Mutations in a minibinder against a MarR family regulator

The target is a DNA-binding transcriptional regulator of the MarR family, from Actinomycetes.

Target sequence: MSGNEGSPDTAVSARRLSIAITRLRSRLRAEAGLHATGLSISQLAVLQQVVDDGPVTAAYLAAAQHVSPQSIAQNLAVLKDEGLVRAGRDPQDGRKILITAADSGRRLLTTLQTSRKVFLAGAIDALVPSEERPDLDKAIELLERLAAADLGDRRDGTA

Starting binder sequence: MDPLDEMEEALESGDPNNPADREKFERVYKAAGYDEESFKGRSMEELRANIAQMYPNLSKILD

The two are predicted to dock like this:
């Protein structure tokens, strides 16, 4: 396509938009409560795996996460100390230790999933005056339109 | 930089067959909270596999 789609103004806007999206997404991830949990990224990933697949062994988690048994043990120790998982002997095989998510662990993940919406709503209330709300609504519509665009047909002529 | 963004970049641009890209995977691994003992002696393919498994687990939580 000639000219207009590759114009300097469009390229500047695309770069600025990409940076703004990245920054907002990073802020929302930071405000999702990760800092408040005191947990590392790897610990949260392990907790999510235990919620999804538990009851499981530490060996299962090490294999699923592609890390050493020592790394899983370190992460599980923190999660256990925080009351987010439980470890107990398998009643069918007393040598086998099963890891399960505690109710507090499930609630923590649910809280993280919703807390960025709470942060964002508060930021909108504080930073976007009511007279600018239509501008925010329009920006949301444009972002949704860009996200839904099917550009594959235009680029190569196939879907 | 946000750790999920670094994971995305490493998975998209990092080549486990290119030795120069090892630092991309290691940086992400460290940022996720693993210490150097956790990745010492692991192949780049193993580091990439860990990141590829961590990312969807975290995306359920943070995205």
């Amino acid at each position: 396509m000639s000219g207009n789609e590759g114009s300097p103004d469009t390229a500047v806007s695309a770069r600025r938009l990409s940076i703004a999206i990245t920054r907002l997404r990073s802020r929302l991830r930071a405000e999702a409560g990760l800092h408040a949990t005191g947990l590392s990224i790897s610990q949260l990933a392990v907790l999510q795996q235990v919620v999804d697949d538990g009851p499981v062994t530490a060996a299962y988690l090490a294999a699923a996460q592609h890390v050493s048994p020592q790394s899983i043990a370190q992460n599980l120790a923190v999660l256990k100390d925080e009351g987010l998982v439980r470890a107990g002997r398998d009643p069918q095989d007393g040598r086998k230790i099963l890891i399960t998510a505690a109710d507090s662990g499930r609630r923590l993940l649910t809280t993280l999933q919703t807390s960025r919406k709470v942060f964002l709503a508060g930021a909108i209330d504080a930073l976007v005056p009511s007279e600018e709300r239509p501008d925010l609504d329009k920006a949301i519509e444009l972002l949704e339109r860009l996200a839904a665009a099917d550009l594959g047909d235009r680029r190569d002529g196939t879907a | 930089m946000d750790p999920l963004d670094e994971m995305e970049e490493a998975l998209e641009s990092g080549d486990p067959n290119n030795p120069a890209d090892r630092e991309k995977f290691e940086r992400v691994y460290k940022a996720a909270g693993y210490d150097e003992e956790s990745f010492k002696g692991r192949s780049m393919e193993e580091l990439r596999a860990n990141i590829a498994q961590m990312y969807p687990n975290l995306s359920k939580i943070l995205d």

All structures and binding effects here are computed rather than measured, and they may be mistaken.

Step 1. Once binder alanine 49 is mutated to threonine, the predicted interaction with the target is undermined. Ala49 sits in the binder's third helix and rests against target His66. The threonine variant has no reliable placement on the target, so its contacts are unknown. A branched side chain may suit this helical site less well than a methyl group. The starting design remains the baseline.

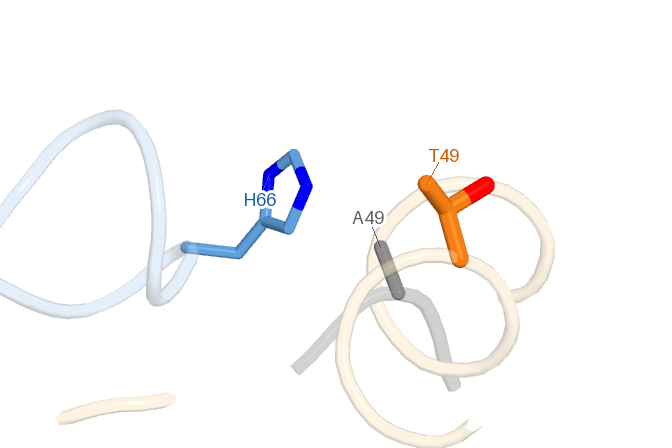
Alanine 49 to threonine near target His66, with the old side chain in gray, the new one in orange and target residues in blue. Dashes in these pictures mark polar contacts in a single prediction; the text goes by what most predictions agree on, which may be fewer bonds.

Step 2. With aspartate 63 to tyrosine, the binder's modeled hold on the target loosens. Asp63, the binder's last residue, forms a salt bridge with target Arg29 and a backbone hydrogen bond to target Arg116. Tyrosine keeps the backbone bond but offers Arg29 an uncharged hydrogen bond, and binder Asp5 loses its bond to target Ser26. The ring may be awkward to accommodate among the arginines. Aspartate stays.

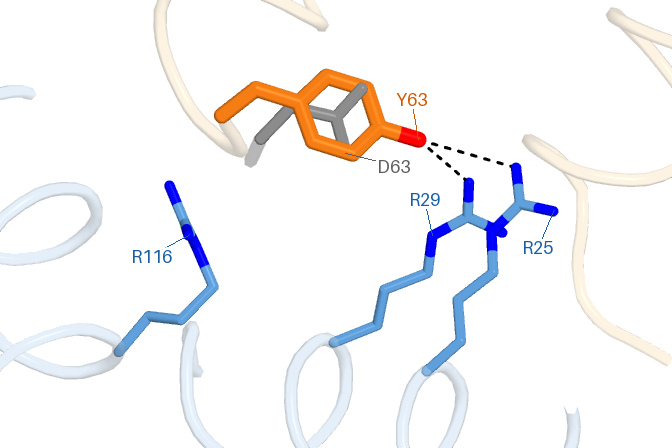
Aspartate 63 to tyrosine, with target Arg25, Arg29 and Arg116.

Step 3. Expected effect on affinity, aspartate 63 to glutamate: detrimental. Glutamate retains the charge that pairs with target Arg29 and adds only a methylene, yet the complex can no longer be modeled with confidence. Negative charge alone is evidently not enough at this terminus, and side-chain size may matter. The baseline stands.

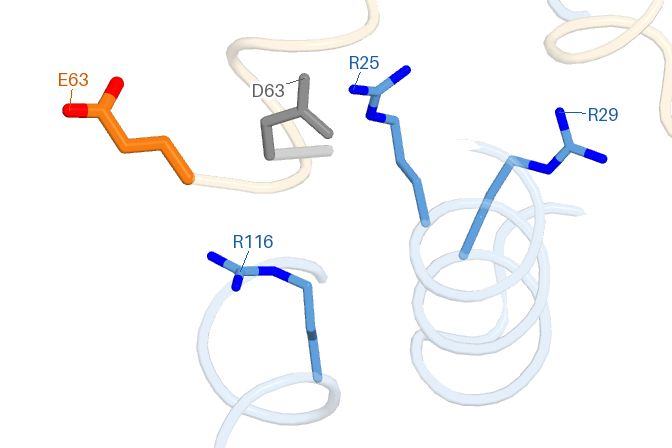
Aspartate 63 to glutamate, with target Arg25, Arg29 and Arg116.

Step 4. The predicted effect of alanine 49 to glutamine on binding is unfavorable. A long, polar side chain replaces the methyl against target His66, and no dependable binding arrangement emerges. Glutamine is unbranched and comfortable in helices, so limited room is a likelier explanation than branching for both this result and the threonine one. Alanine is kept.

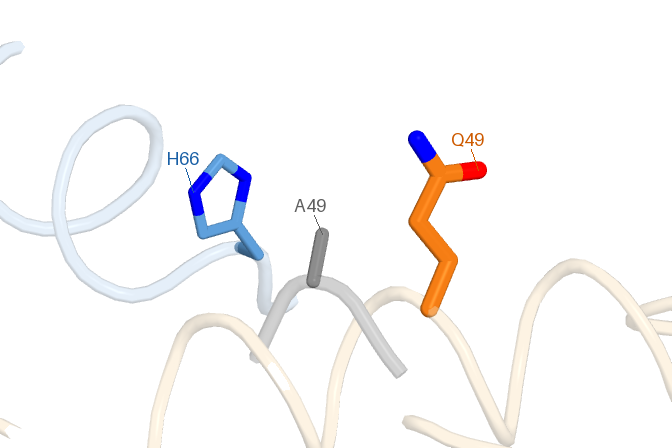
Alanine 49 to glutamine beside target His66.

Step 5. The computed effect of leucine 4 to phenylalanine on binding is negative. Leu4, in the binder's first helix, lies against target Arg29. An aromatic ring can stack on arginine in principle, but this variant's position on the target is uncertain. The larger, stiffer side chain may not fit where leucine does. It is not carried forward.

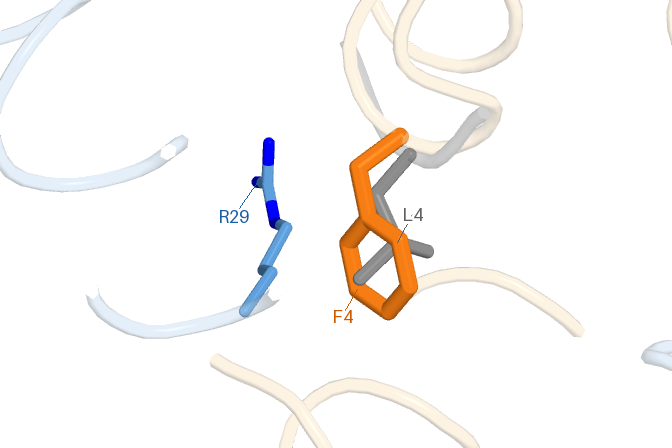
Leucine 4 to phenylalanine beside target Arg29.

Step 6. What is modeled here is asparagine 50 to lysine together with leucine 62 to tyrosine, and the pair appears to impair binding. Both lie in the binder's third helix. Asn50 hydrogen-bonds to the backbone of target Gln65 and touches Val67, whereas lysine bonds to the His66 backbone instead. Tyr62 keeps leucine's backbone bond to target Arg116 and adds packing on target Arg29, Ala32 and Leu34.

Elsewhere, binder Gln53 gains contact with His66, but binder Arg42 loses its bond to that residue's backbone, perhaps displaced by the lysine. The salt bridge from binder Asp2 to Arg29 also goes, as does the packing of binder Ala32 on target Ile41. Neither mutation can be blamed alone, and both are dropped.

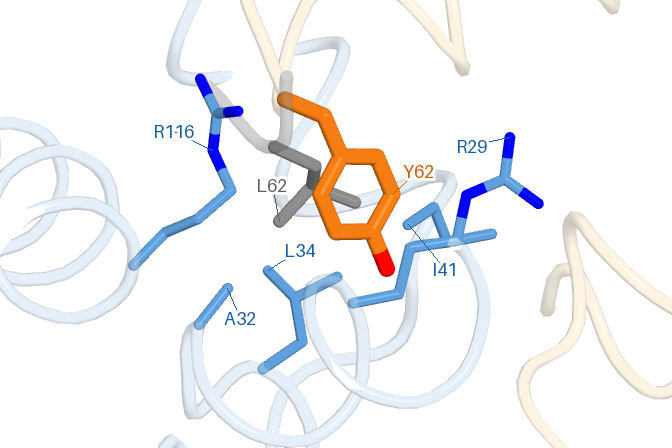
Leucine 62 to tyrosine, with target Arg29, Ala32, Leu34, Ile41 and Arg116.

Step 7. Once alanine 49 becomes arginine, the predicted interaction weakens. The arginine finds no lasting partner, so the position's contact with target His66 is lost. Binder Gln53 now packs against and hydrogen-bonds to His66, and binder Ser38 touches target Val67. However, binder Tyr34 and Ser38 both leave target Ser71, and binder Arg42 releases the His66 backbone. This rearrangement again suggests little room at position 49. The baseline is unchanged.

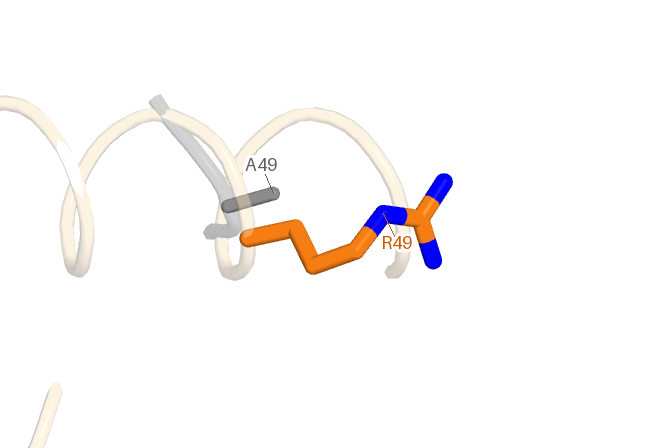
Alanine 49 to arginine, with the old binder laid onto the new pose and no target residue near enough to be drawn.

Step 8. With arginine 42 to leucine and asparagine 50 to arginine, the binder's expected hold slackens. In the baseline, Arg42 reaches from a loop to the backbone of target His66, Asn50 bonds to the backbone of target Gln65, and both touch Val67. Leucine's side chain cannot hydrogen-bond, and arginine is much longer than asparagine. Either could matter, but the variant yields no trustworthy complex to inspect. Neither is adopted.

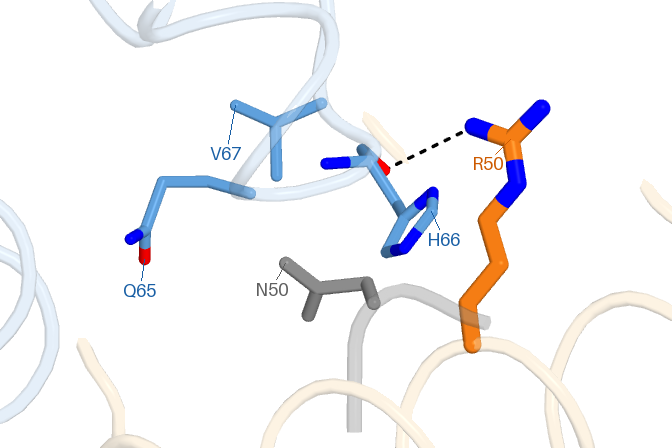
Asparagine 50 to arginine, with target Gln65, His66 and Val67.

Step 9. Predicted effect on affinity, leucine 62 to phenylalanine: beneficial. Leucine contributes only a backbone bond to target Arg116. That bond is absent in this model, but the ring settles against target Ala32, Leu34, Leu44 and Leu112, a nonpolar patch well suited to it. Binder Tyr55 gains a hydrogen bond to target Arg29 and binder Asn57 one to the backbone of target Ala45, while binder Asp2 loses its salt bridge to Arg29. Burying the ring probably outweighs the losses. This variant becomes the baseline.

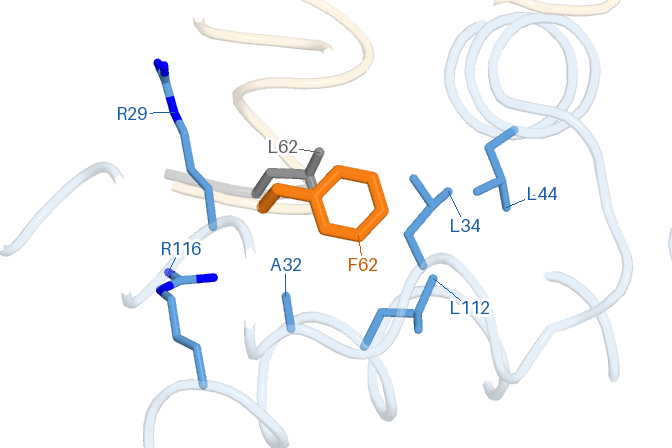
Leucine 62 to phenylalanine, with target Arg29, Ala32, Leu34, Leu44, Leu112 and Arg116.

Step 10. The modeled effect of aspartate 63 to isoleucine on binding is strongly unfavorable. In the current baseline, aspartate both lies against and pairs with target Arg29, and its backbone bonds to Arg116. Isoleucine puts branched, nonpolar bulk in these charged surroundings, a plausible mismatch, though the binding geometry is too uncertain to confirm it. The baseline stays.

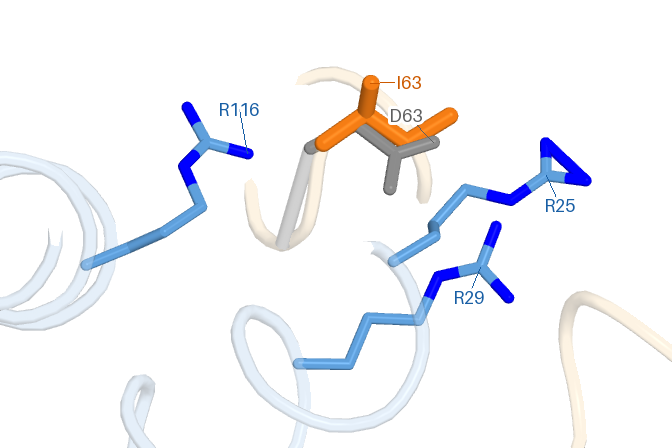
Aspartate 63 to isoleucine, with target Arg25, Arg29 and Arg116.

Step 11. The computed effect of aspartate 63 to glycine on binding is positive. The terminus gives up its salt bridge to target Arg29 and its bond to Arg116, and bonds to Arg29 through its backbone instead. Binder Glu8 also loses its salt bridge to Arg29, so the contacts alone do not explain the gain. Since tyrosine, glutamate and isoleucine all fare worse than aspartate, a small, flexible terminus may simply fit best. Gly63 joins the baseline.

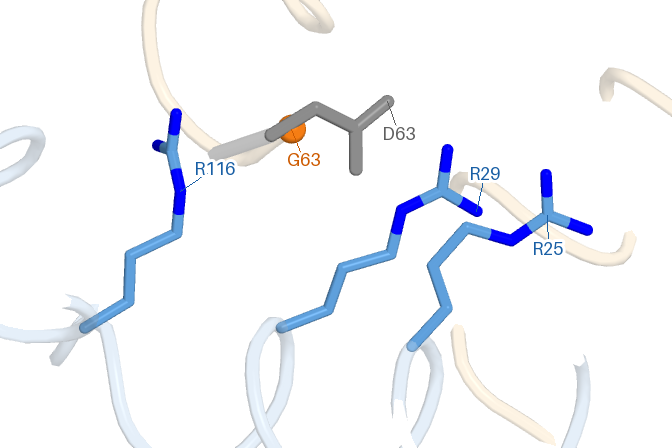
Aspartate 63 to glycine, with target Arg25, Arg29 and Arg116.

Step 12. The model here combines serine 38 to aspartate with leucine 58 to glutamine, and binding appears greatly impaired. Ser38, in a binder loop, hydrogen-bonds to target Ser71. Leu58, in the third helix, nestles against target Ile41, Leu44 and Ala45. The variant has no credible docked structure. A polar amide on that hydrophobic surface is a likely cost, but the added charge at position 38 could also contribute. Both are discarded.

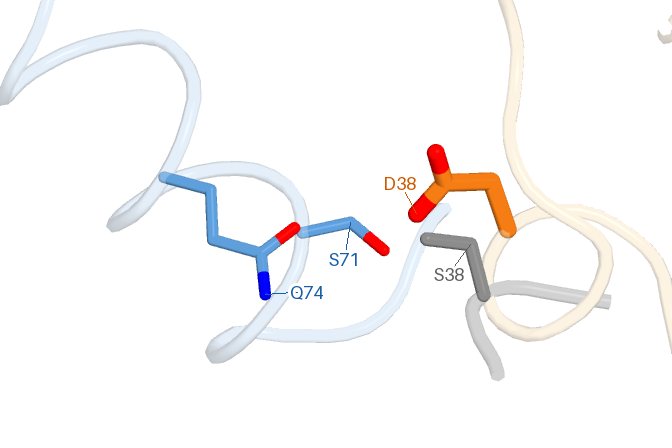
Serine 38 to aspartate near target Ser71 and Gln74, with the variant laid onto the earlier design's pose.

Step 13. Once isoleucine 61 is changed to arginine, the predicted interaction is severely undermined. Ile61, late in the third helix, fits among target Leu44, Gln48, Leu109 and Leu112, with its backbone bonded to Arg116. The arginine variant cannot be placed convincingly. Forcing a long, charged side chain into a leucine-lined site is probably expensive. Isoleucine remains.

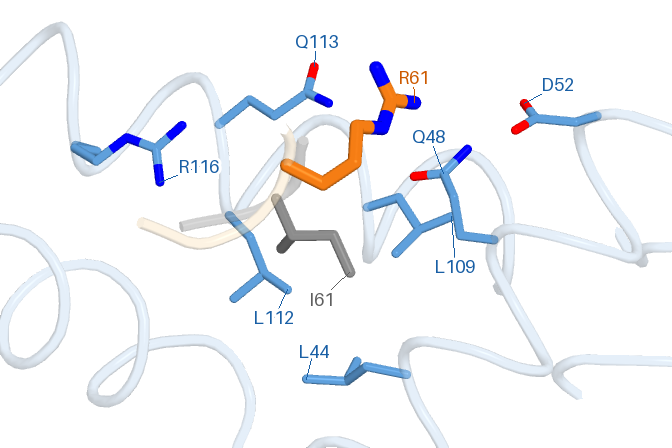
Isoleucine 61 to arginine, with target Leu44, Gln48, Asp52, Leu109, Leu112, Gln113 and Arg116.

Step 14. With glutamine 53 to alanine, the binder's modeled hold tightens. Gln53, in the third helix, hydrogen-bonds to target Gln49 and leans on target Gln65. Alanine keeps only the Gln65 contact, so no new interaction accounts for the improvement. It may help by favoring the helix and removing a flexible side chain that binding must immobilize. Ala53 is carried forward.

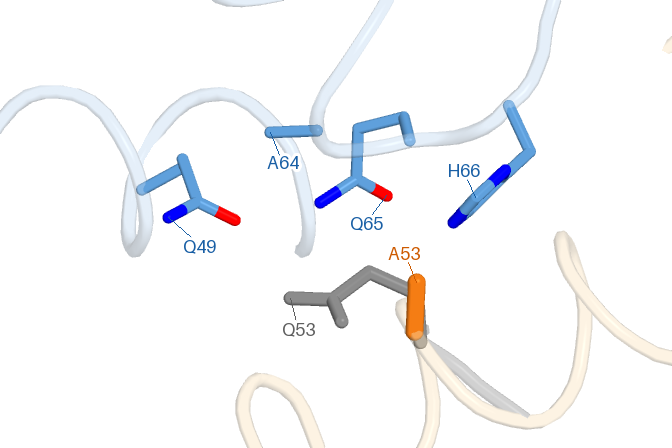
Glutamine 53 to alanine, with target Gln49, Ala64, Gln65 and His66.

Step 15. Expected effect on affinity, tyrosine 34 to phenylalanine with alanine 53 to asparagine: detrimental. In its binder loop, Phe34 retains tyrosine's packing on target Ser42, Val67 and Ser71. Asn53 trades packing on target Gln65 for hydrogen bonds to that residue and the Ala64 backbone. Meanwhile, binder Tyr29 leaves Val67, and binder Asn57 loses its bond to the Ala45 backbone. Asparagine's poor helix preference or the missing hydroxyl could be responsible. The baseline keeps Tyr34 and Ala53.

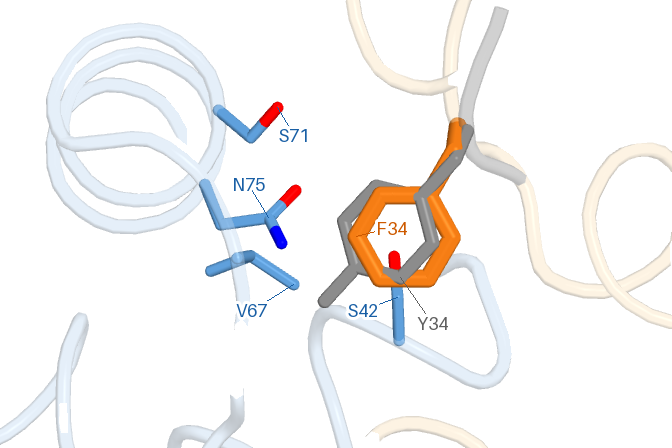
Tyrosine 34 to phenylalanine, with target Ser42, Val67, Ser71 and Asn75.

Step 16. The predicted effect of leucine 4 to isoleucine plus tyrosine 29 to phenylalanine on binding is favorable. Ile4 keeps the contact with target Arg29 and also reaches target Leu34. Phe29, in the binder's second helix, packs on target Val67 as tyrosine does. Binder Asp2 shifts its packing from Arg29 to Leu34, and binder Tyr55 loses its bond to Arg29. Binder Tyr34 and Ser38 gain hydrogen bonds to target Asn75 and Ser71, respectively. Better nonpolar fit may explain the gain, but the credit cannot be divided. Both mutations enter the baseline.

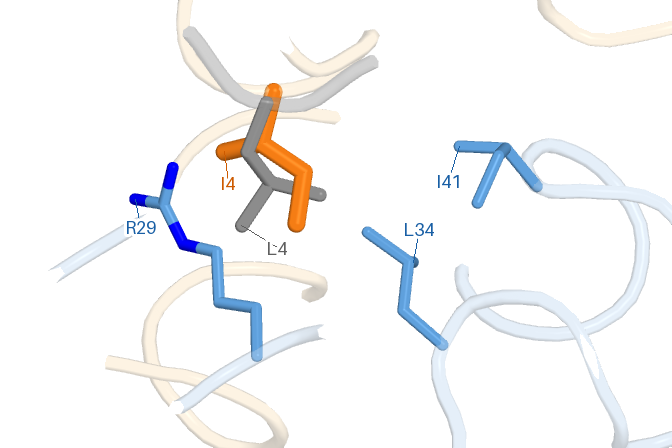
Leucine 4 to isoleucine, with target Arg29, Leu34 and Ile41.

Step 17. The computed effect of asparagine 57 to glutamine on binding is roughly neutral. Both amides, projecting from the third helix, touch target Ala45 and Gln48 and hydrogen-bond to Gln49. The longer glutamine gives up the bond to the Ala45 backbone and adds packing on Gln49, apparently an even exchange. Asn57 stays.

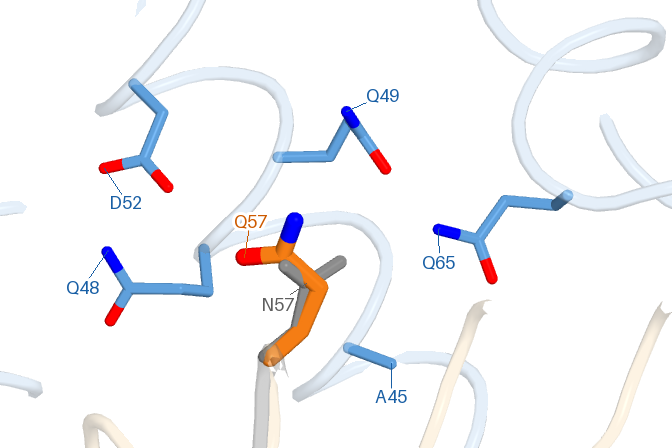
Asparagine 57 to glutamine, with target Ala45, Gln48, Gln49, Asp52 and Gln65.

Step 18. What is modeled in this case is asparagine 50 to glycine, and it appears to leave binding about the same. The bond to the backbone of target Gln65 and the packing on Val67 disappear, and glycine only grazes Gln65 and His66. Asparagine's contacts therefore seem to contribute little overall. The baseline is retained.

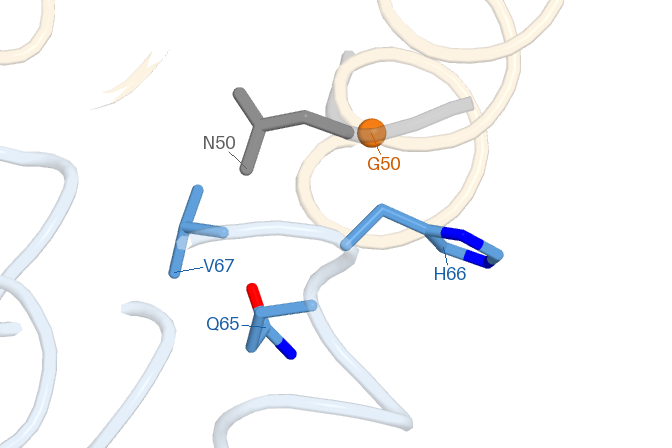
Asparagine 50 to glycine, with target Gln65, His66 and Val67.

The best design is the baseline from step 16, carrying Ile4, Phe29, Ala53, Phe62 and Gly63. It is predicted to bind far better than the start, and its interface is modeled with confidence.

Final binder sequence: MDPIDEMEEALESGDPNNPADREKFERVFKAAGYDEESFKGRSMEELRANIAAMYPNLSKIFG

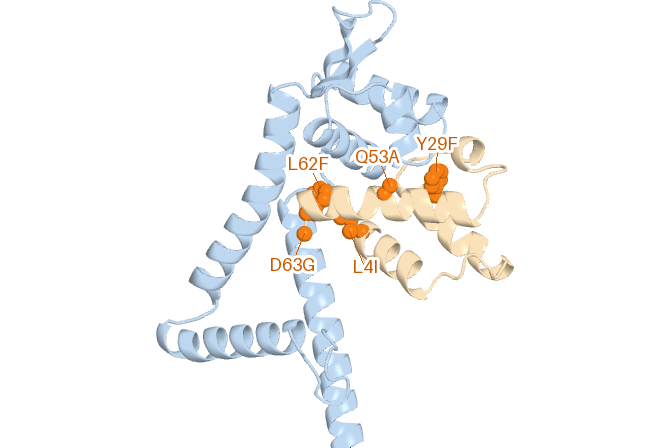
The final complex, with the target in pale blue, the binder in pale orange and side chains that differ from the start as orange spheres.

The predictions favor a hydrophobic anchor at the end of the binder's third helix. Leu58 covers target Ile41, Leu44 and Ala45, Ile61 sits among Leu44, Leu109 and Leu112, and Phe62 extends the packing to target Ala32 and Leu34. Aliphatic side chains suit positions 58 and 61, and a nonpolar ring suits 62.

Around this anchor, the final model pairs binder Asp2, Asp5 and Glu8 with target Arg25 or Arg29, and binder Lys60 with target Asp52. Binder Ala32 bonds backbone to backbone with target Ile41 and Ser42. Binder Phe29, Tyr34 and Arg42 gather around target Val67, with Tyr34, Ser38 and Arg42 supplying nearby hydrogen bonds. These positions are either unvaried or changed only in pairs, so their individual worth is less certain.

Elsewhere the predictions favor compact residues: alanine at 49 and 53, glycine at 63, and an aliphatic side chain rather than a ring at 4. Position 57 accepts either amide, and 50 tolerates glycine. They argue against bulk at 49 or 63, arginine at 61 and, more tentatively, a polar residue at 58 or a long basic one at 50. Against this target, modeled binding seems to gain more from good fit than from added polar contacts.